The binder covered a largely helical face of the bacterial ribonuclease VapC, where a patch of nonpolar side chains lay between acidic residues. All structures and binding effects described here were computed by modelling, and none was measured.

Target sequence: MRALLDVNVLIALMDAGHAHHQIAMNWLDKNLSSGWASCPITQNGCIRIMSQPSYPGALPVAHVAERLAEASESVEHEFWPDSISLLDSGVFNWSSMLGHRQVTDIYLLTLALQHQARFVTLDRRITIDSVKGATAEQLIYLHG

Starting design, a 63-residue minibinder: MKRISPLLAVLIIYRIAKKYKNKDLTPEEVAKEFKKMVKKIGNYDVSFITKEELHERYIKYKQ

Co-folded model of the target and the binder:
């Protein structure tokens, strides 16, 4: 099953100094044959966060974008455009959401479901119950 | 010259493993091919990655 990599996983993979670099890299080593994906939100998030002045060892925007573009040219990568409305009443279980911080992760999980894929994240803030029809196999938490 | 990103390095090693799936490249041969592929992409410093590290991943990805 192809994997949509959350912003925090992409950053961890691209930055050897990241606290979770080894965990993310170990997961990728075992799963690269299944392929990976990015979307506008994960690309935007990776470029913006790694270029912020407050990010340790921040790079110019153009450099982050170039490195991500080079990685995305691999045959193992798919780009997924935005195809989902969070306002679609048949897709989301809004009553199970605990807070605003989960909205993007729920979108990304739903996008992965649409592609019959999995969502991989370092963040334990979301649950499988937030998205109708999601299975436990489709949401992967990388452990610290 | 900037160091190659870890993600890009791993993707290049994976391409080498698939291209030479039916061969048993030595660490020297893997390192030569890795440097060749990196050069096509840009001017990246790869000196911090040992040929042994490259070869270990090559073997893992061939399987």

The binder laid its first helix across the nonpolar patch. Its second helix and the following loop met target Glu70, while its third helix met target Asp29. Each mutant was built from, and compared with, the best design so far, called the working design.

The first mutant, Leu8Trp, replaced a first-helix leucine that rested against target Glu70. Predicted affinity fell. The mutant could not be placed on the target with confidence, perhaps because the bulky indole had too little room beside the target helix.

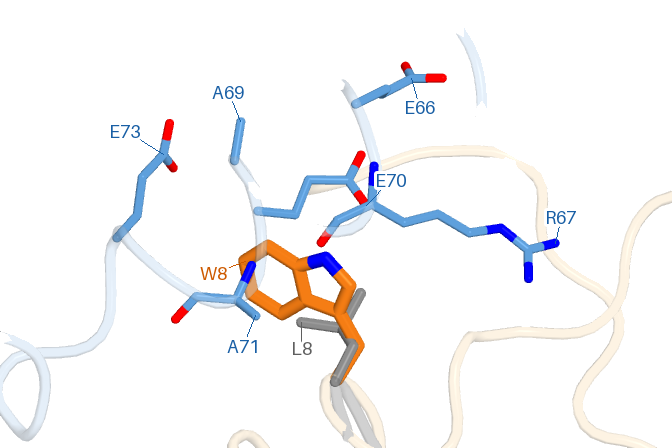
Leu8Trp overlaid on the earlier pose near target Arg67, Glu70 and Glu73, with the old side chain gray, the new one orange and target residues blue. The close-ups each come from a single predicted structure, whose polar contacts are dashed; a bond that most other predictions lack is treated as absent in the text.

Arg15Asn/Tyr61Asn changed an arginine that grazed target Glu73 and Ser74, and a third-helix tyrosine that both hydrogen-bonded to and leaned on target Asp29. Computed binding went down, and no reliable pose emerged. Asparagine offers neither the charge of arginine nor the broad ring of tyrosine, so either swap could have contributed.

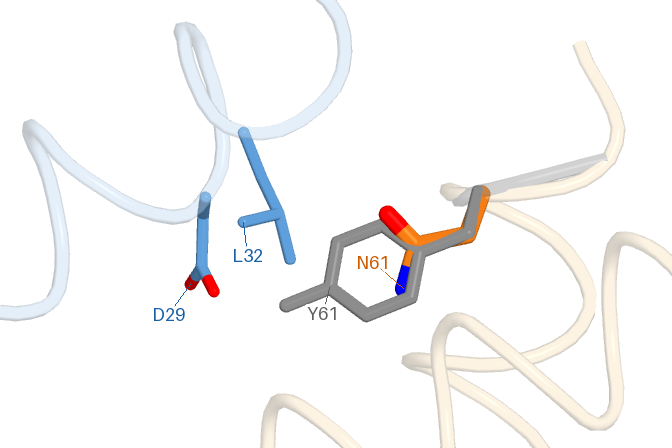
Tyr61Asn overlaid on the earlier pose, beside target Asp29 and Leu32.

In Leu7Tyr/Arg57Glu, the original leucine sat among target Leu13, Met14 and Ala71, and the arginine formed a salt bridge from the third helix to target Asp29. This mutant was far less likely to bind, by the model, and its position was uncertain. Tyrosine may have crowded a nonpolar site, and glutamate would have set like charges face to face, but the two effects could not be separated.

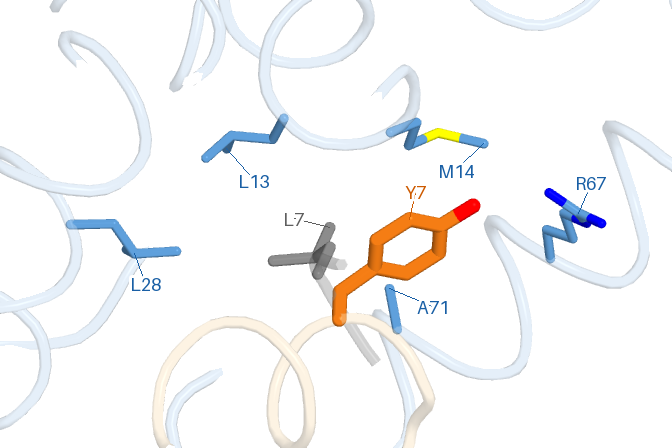
Leu7Tyr among target Leu13, Met14, Leu28, Arg67 and Ala71.

Tyr14His altered a first-helix ring that lay against target Leu32, Ser33 and Glu76. Predicted affinity dropped, with no well-defined complex. The smaller, more polar imidazole probably covered Leu32 less well.

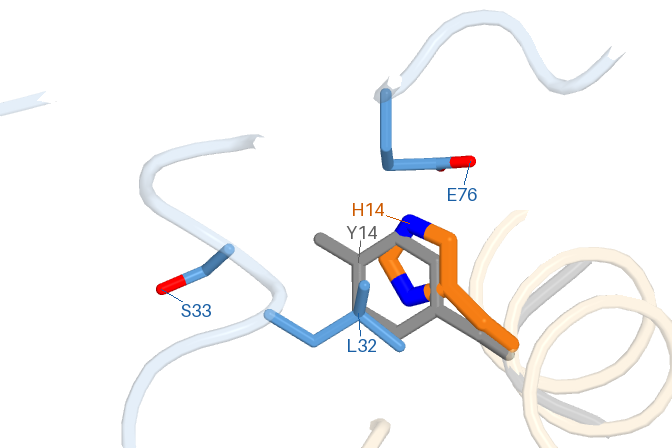
Tyr14His overlaid on the earlier pose, with target Leu32, Ser33 and Glu76.

Leu7Ala shortened the side chain that touched target Leu13, Met14 and Ala71. The model rated binding less likely and settled on no clear arrangement. A lone methyl group would presumably leave a gap in the nonpolar patch.

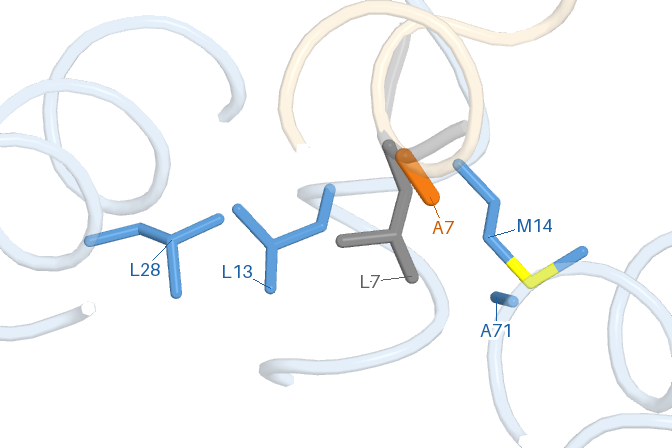
Leu7Ala overlaid on the earlier pose, facing target Leu13, Met14, Leu28 and Ala71.

Leu7Val put a branched nonpolar residue at the same site. Computed binding declined, and the pose was again unreliable. Valine is shorter than leucine and less suited to helices, which suggested that the site needed reach and shape as well as hydrophobicity.

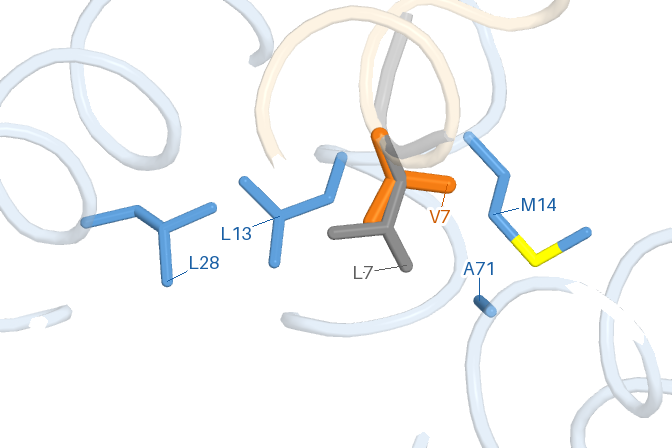
Leu7Val overlaid on the earlier pose, near target Leu13, Met14, Leu28 and Ala71.

Arg57Tyr exchanged the arginine paired with target Asp29 for an aromatic residue. Predicted affinity fell, and the binder's placement became doubtful. A neutral tyrosine cannot form a salt bridge, a likely reason for the loss.

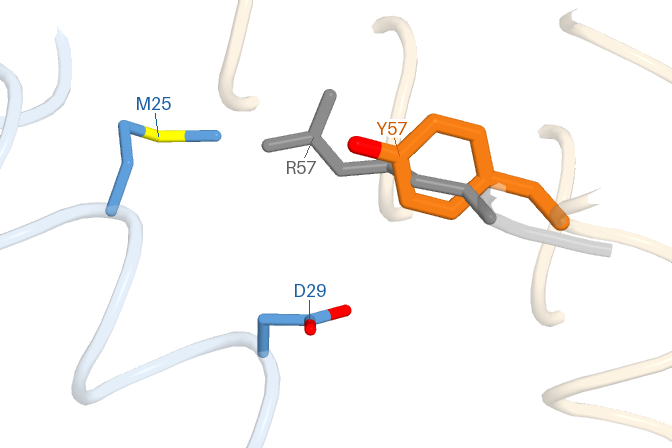
Arg57Tyr beside target Met25 and Asp29.

Tyr14Phe/Arg57Tyr combined that swap at the Asp29 contact with removal of the hydroxyl from the ring on target Leu32, Ser33 and Glu76. Computed binding stayed about level, and the working design was retained. The binder, however, adopted a different pose, in which Phe14 lay against target Met14 and Arg67, and Tyr57 only brushed Glu70. The result therefore did not show that the original interface tolerated either swap.

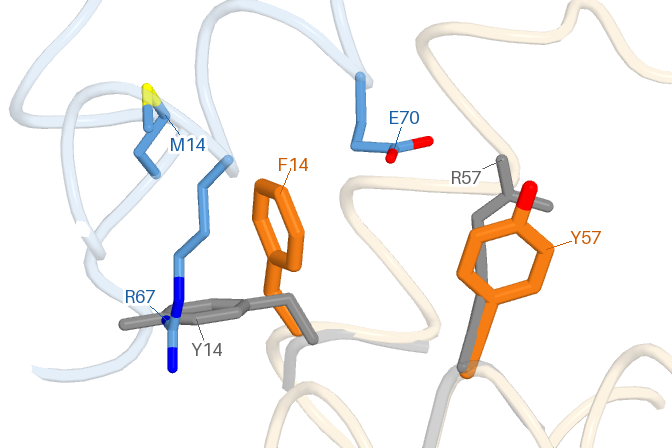
Tyr14Phe/Arg57Tyr with the old binder overlaid on the new pose, near target Met14, Arg67 and Glu70.

Pro6Lys replaced a proline near the start of the first helix that nestled against target Met14, Ala16 and His21. The mutant was less likely to bind, by the model, and lacked a trustworthy pose. Proline's compact ring suits both the first turn of a helix and a mostly nonpolar surface, whereas a long, charged lysine probably suited neither as well.

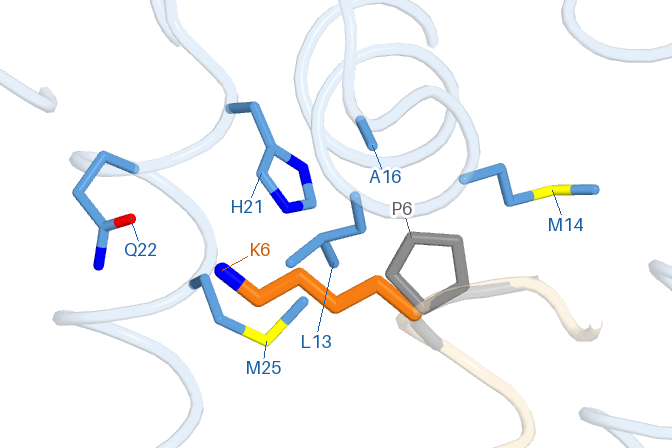
Pro6Lys overlaid on the earlier pose, with target Met14, Ala16, His21 and Met25.

Tyr61Lys substituted a positive residue for the tyrosine that lay on target Asp29 and hydrogen-bonded to it. Computed binding went down, leaving the complex poorly defined. Opposite charge apparently did not make up for the ring, perhaps because binder Arg57 and Lys60 already paired with that aspartate.

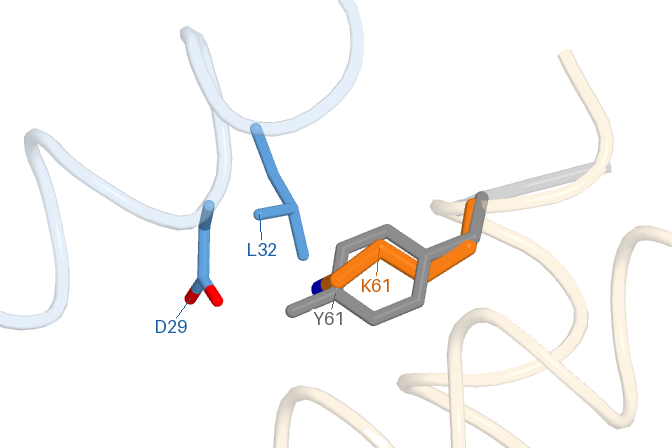
Tyr61Lys overlaid on the earlier pose, next to target Asp29 and Leu32.

Arg15Leu placed a nonpolar side chain where arginine made only slight contact with target Glu73 and Ser74. Predicted affinity decreased, and no dependable pose was found. So slight a contact did not explain the result, although longer-range attraction to this acidic edge may have been lost.

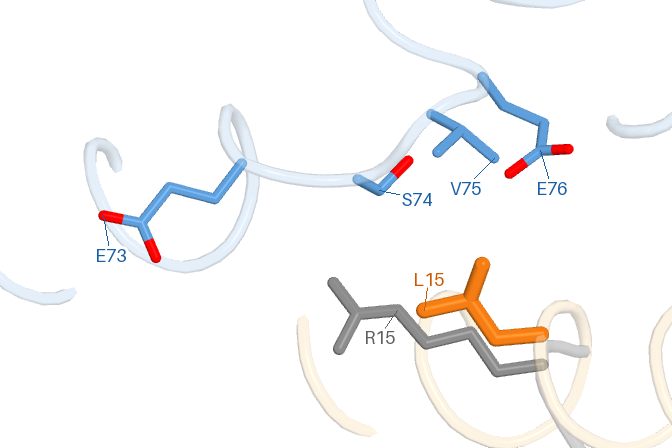
Arg15Leu near target Glu73, Ser74, Val75 and Glu76.

Arg15Trp put a large aromatic ring at that same marginal contact. Binding became less likely, by the model, and the placement remained unresolved. All three replacements of Arg15 had removed its charge, consistent with an electrostatic role but not proof of one.

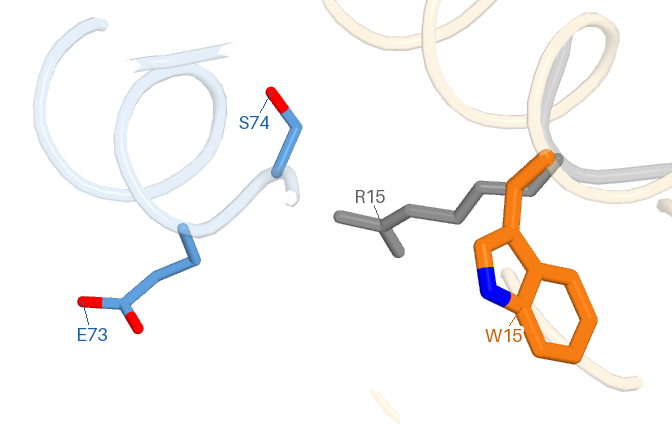
Arg15Trp beside target Glu73 and Ser74.

Ile49Val/Leu54Ile changed a loop residue and a third-helix residue, neither of which touched the target consistently. Predicted affinity rose sharply, and this mutant became the working design. The new residues made no steady target contact either, so the interface offered no explanation. The swaps may have adjusted the binder's internal packing, but neither was tested alone.

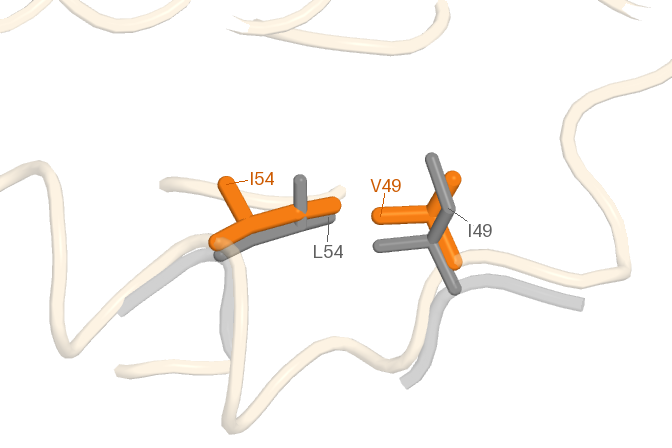
Ile49Val/Leu54Ile, with no target residue close enough to be drawn.

On that background, Leu8Met/Tyr61Arg replaced the leucine against target Glu70 and the tyrosine bonded to target Asp29. Computed binding went down steeply, and the model could not position the mutant reliably. Arginine, like asparagine and lysine before it, lacked the aromatic ring at position 61, although the more flexible methionine may have shared responsibility.

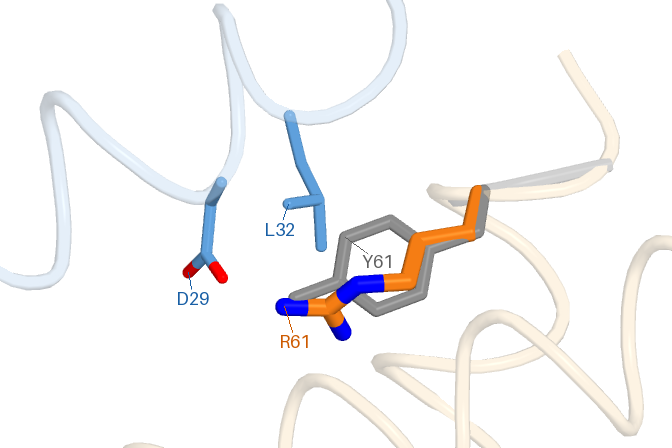
Tyr61Arg overlaid on the earlier pose, with target Asp29 and Leu32.

Lys60Leu replaced a third-helix lysine that formed a salt bridge with target Asp29. The mutant was much less likely to bind, by the model. The binder shifted to another pose, where Leu60 made a backbone hydrogen bond to target Gln22. The lysine's charge had probably helped hold the third helix at Asp29.

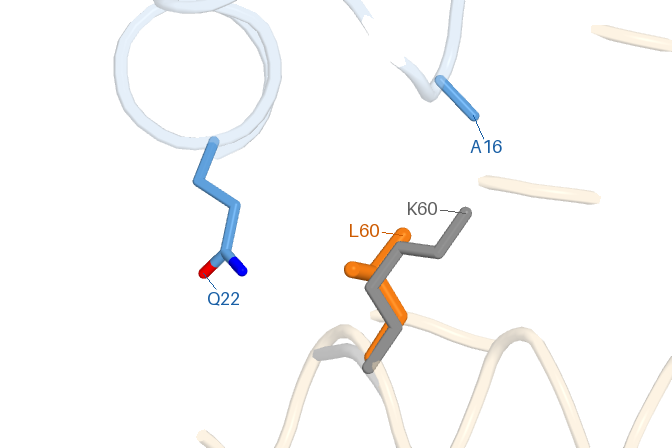
Lys60Leu with the old binder overlaid on the new pose, near target Ala16 and Gln22.

Gly42Lys added a side chain in the loop after the second helix, where glycine had no steady contact with the target. Predicted affinity rose by a large margin, and the swap was kept. Lys42 lay against target Glu66 and formed salt bridges with both Glu66 and Glu70. The gain probably came from bringing a long, positive side chain to an acidic pair without giving up an existing contact.

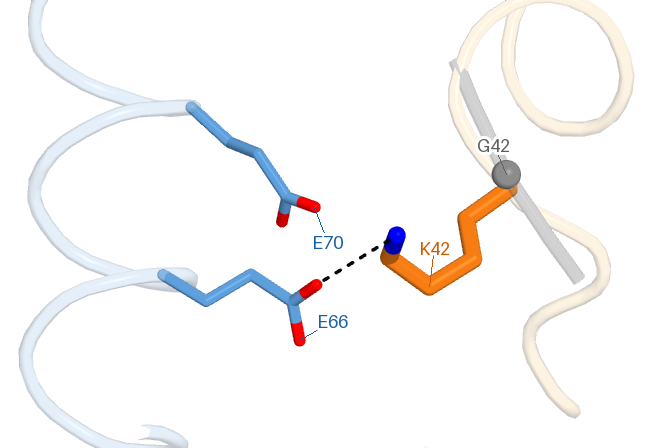
Gly42Lys with target Glu66 and Glu70.

The best design overall carried Gly42Lys/Ile49Val/Leu54Ile. It was far more likely to bind than the starting design, by the model, and its interface was predicted with confidence. It retained the starting contacts, and besides those of Lys42 it showed binder Lys2 against target His63 and binder Ser5 against target Arg67.

Final design: MKRISPLLAVLIIYRIAKKYKNKDLTPEEVAKEFKKMVKKIKNYDVSFVTKEEIHERYIKYKQ

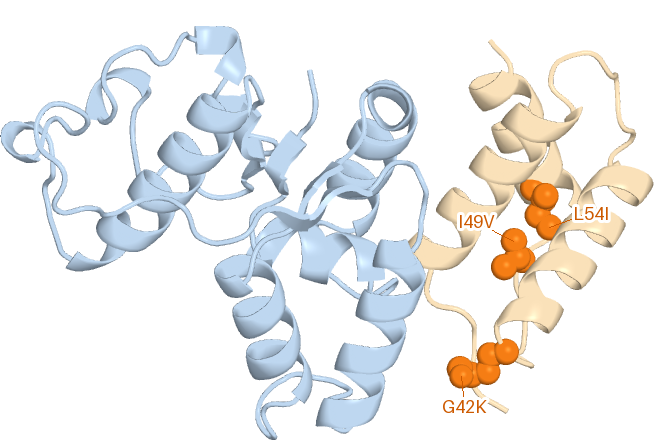
The final complex, with the target pale blue, the binder pale orange and the side chains changed by Gly42Lys/Ile49Val/Leu54Ile as orange spheres.

Taken together, the predictions favored a closely fitted nonpolar helix flanked by positive charge. On that helix, they preferred compact Pro6 against target Met14, Ala16 and His21, full-length Leu7 against Leu13, Met14 and Ala71, and Tyr14 over Leu32. Binder Val10 and Leu11 completed this surface but were not varied. At target Asp29, the favored set was two cations, Arg57 and Lys60, with the hydrogen-bonding ring of Tyr61. At target Glu66 and Glu70, it was Lys42, alongside Leu8 and the untested Ile41 and Tyr44. Arginine was preferred at position 15 despite its slight contact, and the Val49/Ile54 pair was favored away from the interface.

The predictions argued against shortening Leu7, enlarging Leu8 to tryptophan, putting lysine at position 6 or histidine at 14, trading Tyr61 for a further cation, and removing the positive charges that faced the target's acidic residues.